A glutamate in a surface loop of glutaredoxin stood at the edge of the site studied here, beside a helix and strands bearing mostly nonpolar side chains. The binder was a helical miniprotein of 83 residues. All structures were modeled, and every effect on binding was a prediction drawn from them, not a measurement.

Target sequence: MAPKGPYKLVTVNTAPERAKRLVGRVVEELKDRYTIEHVANCETEEADQILSTARSLRPGIKTYAIPHGLQVERGPDAVVEHLLEKVPQLLES

Starting binder sequence: MSDKEIDELHEIMKKLAEKLEKKKLSFNELAKILKNKLKKVLGEEYKKNKKKYRMVAYAFALNIAMKEIDFKEVRKFMKKILQ

Structure prediction before any mutation:
Amino acid sequence: MAPKGPYKLVTVNTAPERAKRLVGRVVEELKDRYTIEHVANCETEEADQILSTARSLRPGIKTYAIPHGLQVERGPDAVVEHLLEKVPQLLES
Amino acid sequence: MSDKEIDELHEIMKKLAEKLEKKKLSFNELAKILKNKLKKVLGEEYKKNKKKYRMVAYAFALNIAMKEIDFKEVRKFMKKILQ
């Protein structure tokens, strides 16, 4: 059965380079179910403005703010586990 | 801002964005450059509507990053939020 998509995803996180790699792992783990393009990972300092702008310009774009502190307190695998749960919910919404 | 002022600002920012498209810059680097240009062009006006002008910078940065948003769509967005 062909993967659903393609979807375009913008994420927001305080550690953008690390988050980009972790989202890459998530996209790869979900590839049998979804085709996802991770367009950008943005800094959290203006998350509302960045995400609002993205949604206004492309209403079908998927956006997600990665919770603060998850990686620091639970490590990078916790971020991946979180996103493996939440990204499918976002895409199916 | 008036329609004329928005169109003038859009042209200034579009010219910069076209130059930046040729570079391999991250979204955050693009946004910083675009915000700084807006601060320079607008001066005190930038401070009066800082959040909206940040959103203009992000619209141009997303245009570059996604390559699916065109400058016409960015202009429409600017008129929606600045008028």

That glutamate, target E46, was met by binder K35, R54 and Y58. Each trial mutated the current lead, initially the starting design.

The first trial introduced M55Q in the binder's fourth helix, where methionine had packed against target Q49. On evaluation, the mutation hurt predicted binding. Glutamine only grazed target T53, and neighboring binder K51 also lost its packing on Q49, suggesting that a polar amide covered this surface poorly.

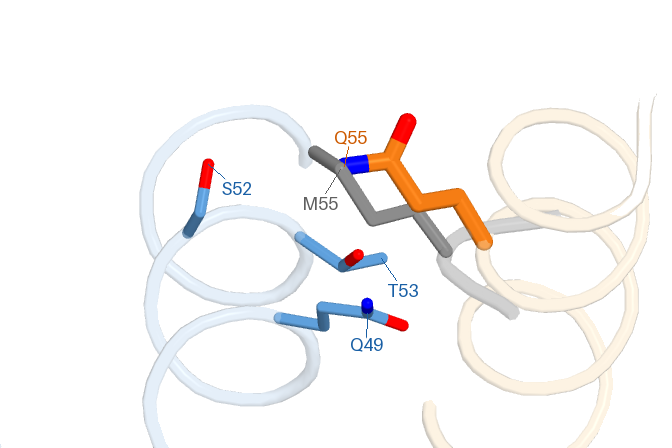
M55Q near target Q49, S52 and T53, with the old side chain in gray, the new in orange and target residues in blue. Only one of the repeated predictions is pictured each time, with dashes for its possible hydrogen bonds; the discussion ignores those that don't recur across predictions.

A65V and M66R were made together. The alanine had brushed target V39, while the loop methionine had rested on target V39 and I61. With both introduced, the modeled complex was far weaker, and no reliable binding arrangement emerged. Crowding by valine or a charge on a nonpolar patch could have been responsible.

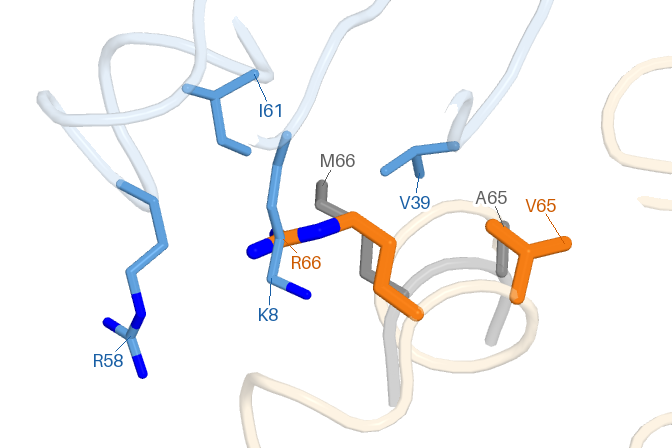
A65V and M66R with target K8, V39, R58 and I61.

E68D shortened a binder loop residue that had packed and formed a salt bridge with target K8. In the model, it appeared to enhance binding. Aspartate bridged both K8 and R58 of the target and made a backbone hydrogen bond to R58. The shorter side chain probably placed its charge better between them, and E68D entered the current lead.

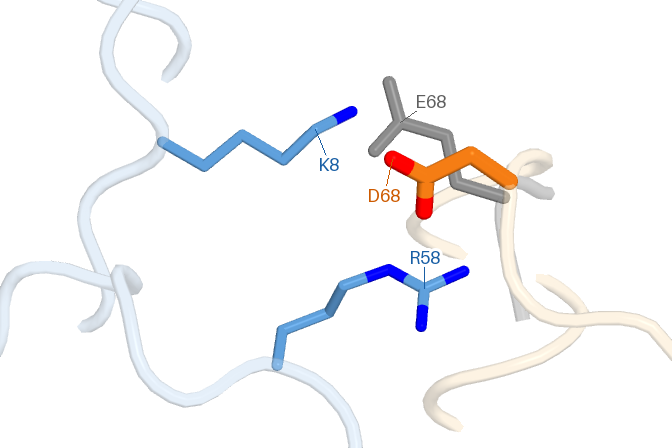
E68D with target K8 and R58.

F27M replaced a ring in the binder's second helix that lay on target A40 and I50. Predicted binding dropped. Methionine packed on target N41 instead, apparently unable to fill the space the ring had occupied.

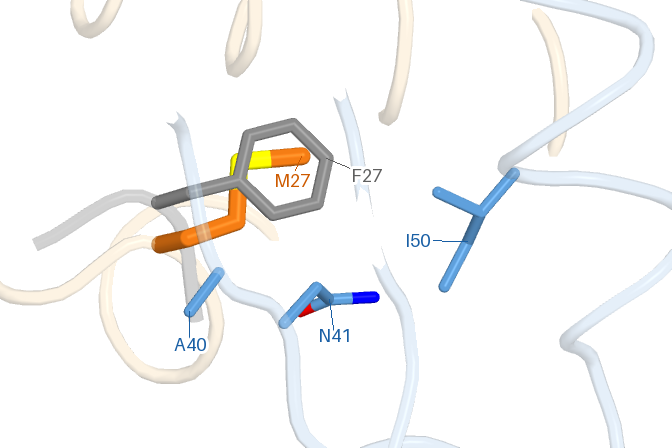
F27M with target A40, N41 and I50.

Binder Y58, in the fourth helix, hydrogen-bonded to target E46 and packed on E46, Q49, I50 and T53. After Y58L, the binder was expected to hold the target more loosely than the current lead did. Leucine retained Q49 and I50 but offered no polar group to E46, a plausible cause.

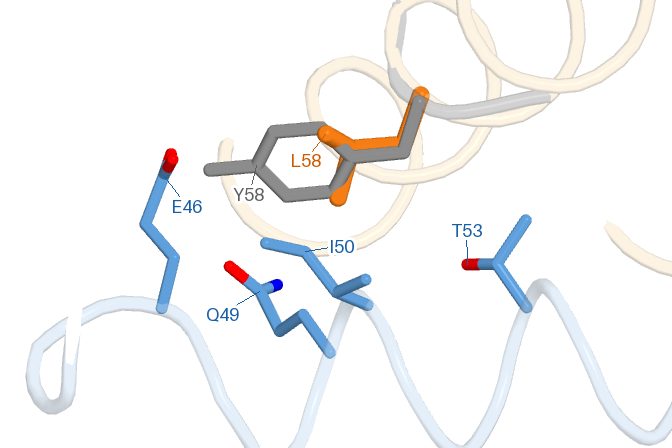
Y58L with target E46, Q49, I50 and T53.

M55L was evaluated next, replacing the methionine on target Q49, and it hurt computed binding. Leucine still touched Q49, but binder K51 lost its packing there, and binder D68 and E73 lost polar bonds to target R58. Nonpolar character alone was evidently insufficient; methionine's length and flexibility may have mattered.

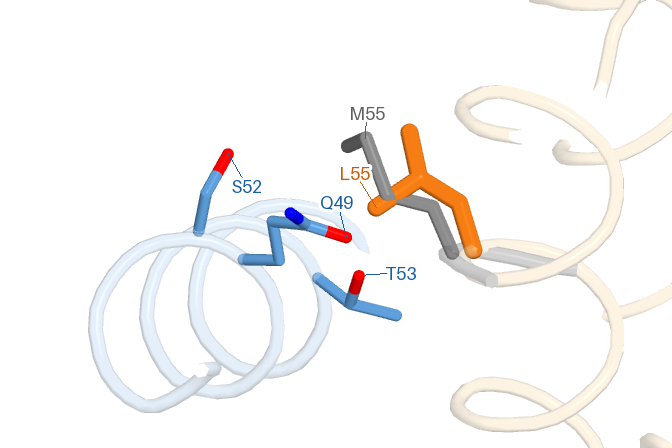
M55L with target Q49, S52 and T53.

N28G removed a side chain in the second helix that hydrogen-bonded to the backbone of target N41. The predicted complex was weaker. Glycine made no lasting contact and may also have destabilized the helix.

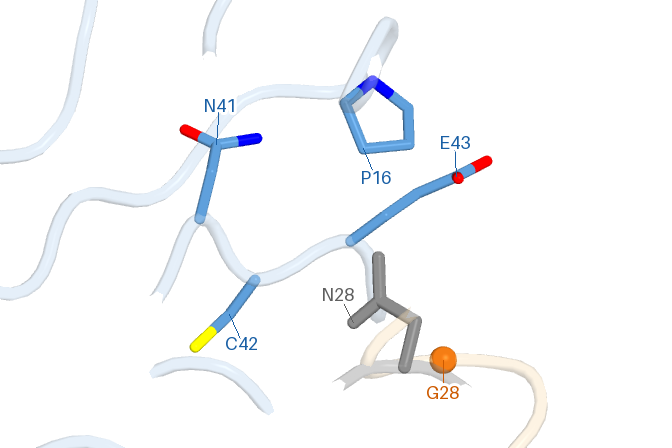
N28G with target P16, N41, C42 and E43.

L62F enlarged a residue in the fourth helix that packed on target T53, A54 and L57. Modeling indicated enhanced binding. Phenylalanine kept A54 and L57 and reached target V10, V39 and I50, presumably filling a hydrophobic hollow between helix and strands. L62F joined E68D in the current lead.

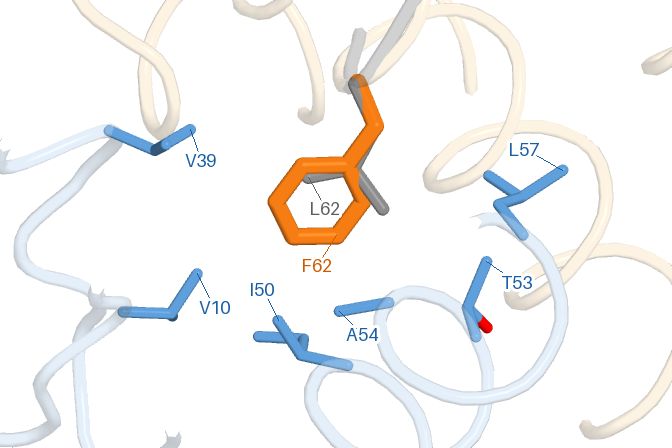
L62F with target V10, V39, I50, T53, A54 and L57.

F27L was tried where the ring now contacted target A40, C42 and I50. Binding fell sharply, according to the model. Leucine touched only A40, which, together with the methionine result, suggested that this position needed an aromatic ring's breadth.

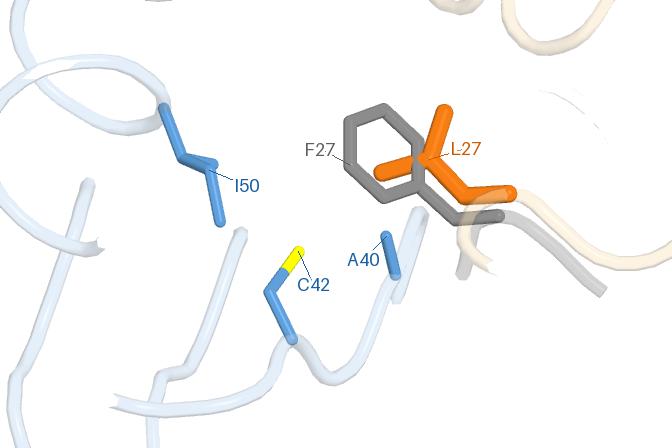
F27L with target A40, C42 and I50.

F62V exchanged the ring spanning target V10, V39, I50, A54 and L57 for a small branched side chain. Afterward, the binder's predicted hold was far looser than the current lead's. Valine reached only A54 and L57, and several binder contacts with target R58 disappeared. The preference for phenylalanine over both leucine and valine was consistent with a hollow that rewarded filling.

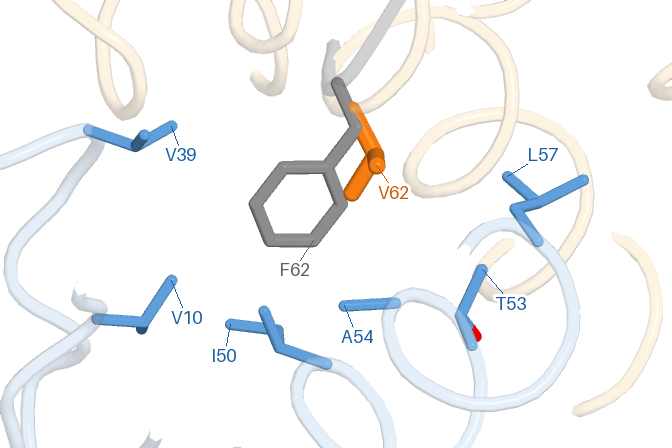
F62V with target V10, V39, I50, T53, A54 and L57.

K35L and A65Y were evaluated as a pair. The lysine, in the second helix, had formed a salt bridge with target E46, and the alanine had lightly touched target E37 and V39. The pair badly hurt predicted binding. Leucine made no persistent contact, while tyrosine packed on V39 and binder M66 lost target K8. The missing salt bridge and the added bulk could not be separated as causes.

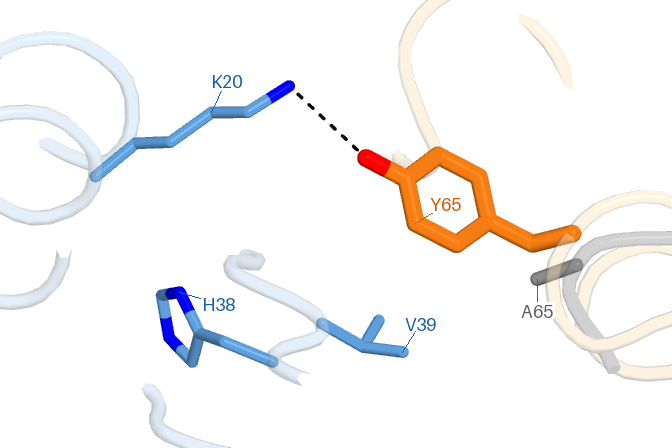
A65Y with target K20, H38 and V39.

M55N put a short amide in place of the methionine packed on target Q49. The computed complex was much weaker, and the model found no dependable placement for the binder. Asparagine's short reach and poor helix propensity may both have contributed.

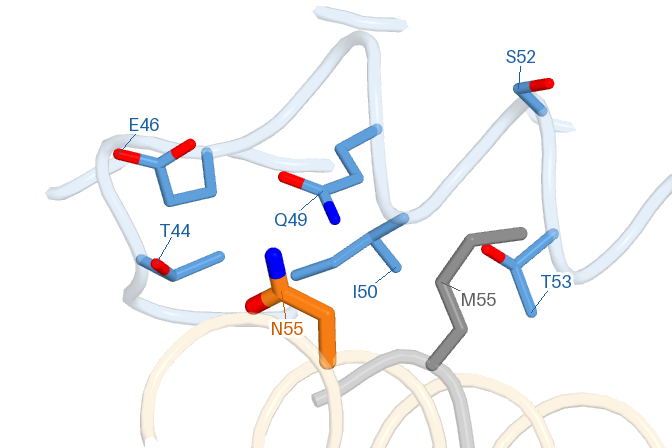
M55N with target T44, E46, Q49, I50, S52 and T53.

Y58N replaced the tyrosine that bonded to target E46 and lay across Q49, I50 and T53. It appeared to leave modeled binding about the same, and was not retained. Asparagine only skimmed E46, I50 and T53, and binder D68 lost its salt bridge to target K8. The contacts did not explain this tolerance, although asparagine, unlike leucine, kept a polar group near E46.

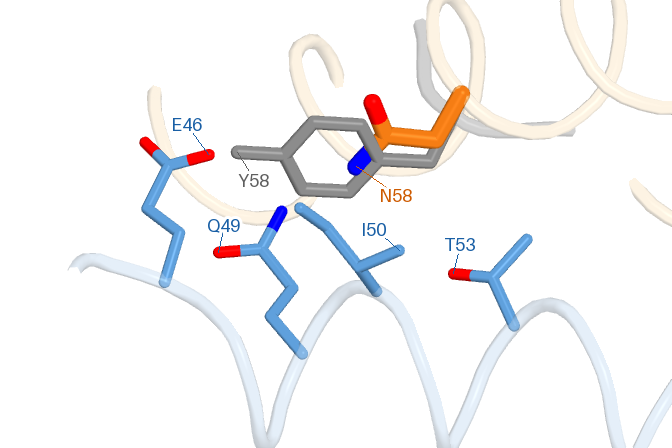
Y58N with target E46, Q49, I50 and T53.

N28H was tried at the asparagine, which now packed against target E43. Predicted binding declined. Histidine also packed on E43, so the contacts gave no clear reason.

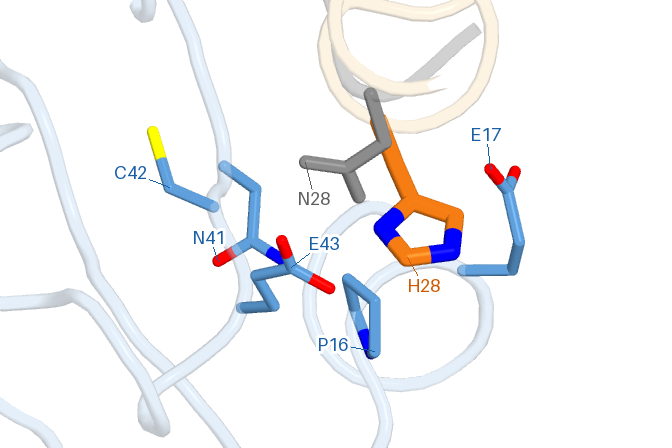
N28H with target P16, E17, N41, C42 and E43.

D68W replaced the aspartate that paired with target K8 and R58. With tryptophan, the binder was predicted to hold on far more loosely than the current lead. The ring packed on target K8, R58 and I61 and the backbone hydrogen bond survived, but the salt bridges vanished and binder M66 lost K8 and I61. Added packing apparently could not compensate for losing the charge and disturbing a neighbor.

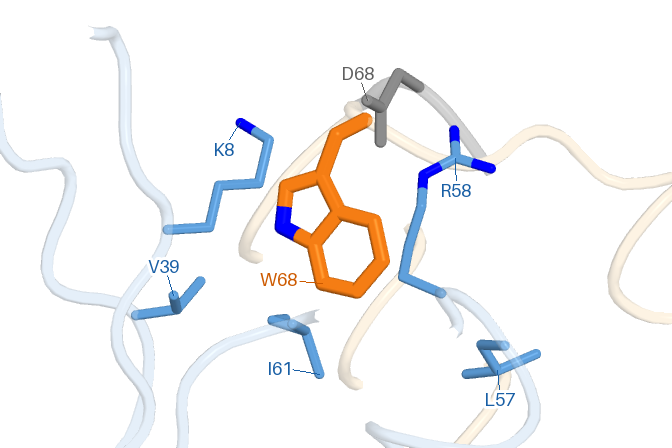
D68W with target K8, V39, L57, R58 and I61.

E73L and F77L were combined in the binder's fifth helix. The glutamate had formed a salt bridge with target R58, and the phenylalanine had packed on target T53, S56 and L57. Together they helped predicted binding. L73 packed on R58 and L77 kept S56 and L57, while binder M66 gained R58 and binder F62 shifted from target V39 to C42. Packing along the arginine's aliphatic stem may have been favorable, but neither mutation could be credited alone. Both passed into the current lead.

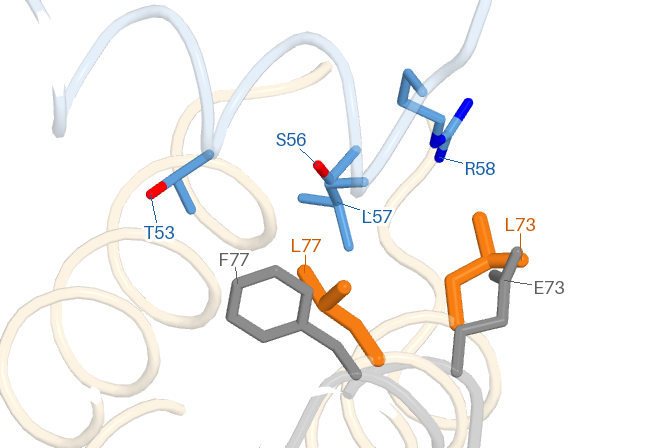
E73L and F77L with target T53, S56, L57 and R58.

K52M changed a lysine in the fourth helix that had no sustained contact with the target. Once it was introduced, the modeled complex was much weaker. Methionine made no lasting contact either, though binder F62 lost target C42 and binder M66 lost target R58. Any effect was presumably indirect, and the contacts left its size unexplained.

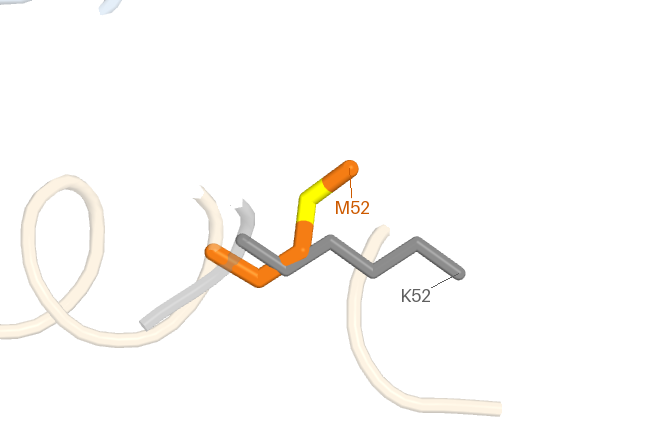
K52M, with no target residue close enough to be drawn.

Y58F removed the hydroxyl from the tyrosine that bonded to target E46 and packed on Q49, I50 and T53. In the model, it severely impaired binding. The ring packed on all these residues, but the hydrogen bond was gone, and binder N28 lost its contacts with target E43. Since leucine was also disfavored and asparagine tolerated, a purely nonpolar group beside E46 seemed the likely liability.

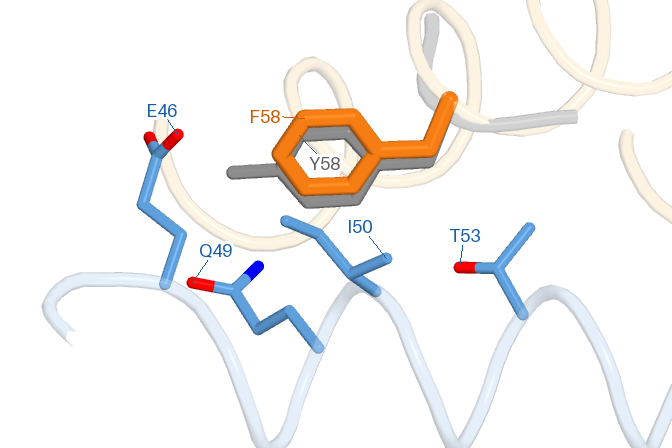
Y58F with target E46, Q49, I50 and T53.

The best design carried L62F, E68D, E73L and F77L. It was predicted to bind far better than the starting design, with a confidently modeled interface.

Final binder sequence: MSDKEIDELHEIMKKLAEKLEKKKLSFNELAKILKNKLKKVLGEEYKKNKKKYRMVAYAFAFNIAMKDIDFKLVRKLMKKILQ

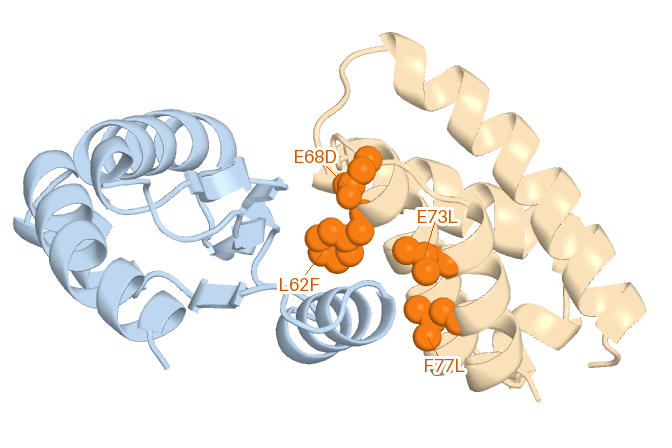
The final complex, with the target in pale blue, the binder in pale orange and side chains that differ from the start as orange spheres.

Overall, the predictions favored aromatic rings at binder positions 27 and 62, covering the target's hydrophobic surface around V10, A40, C42, I50 and A54; smaller or more flexible side chains fared worse at both. Beside target E46, they favored tyrosine or another polar residue at binder position 58, with K35 and R54 supplying salt bridges, although neither was tested alone. Target K8 and R58 were best served by a short acidic side chain at binder position 68, while leucines at 73 and 77 were favored as a pair against target S56, L57 and R58. Binder M55, N28 and even the noncontacting K52 were preferred to every replacement tried. The modeled results argued against nonpolar substitutions at binder position 58 and a bulky neutral residue at 68, and, less certainly, against enlarging A65, which was only ever changed alongside another mutation.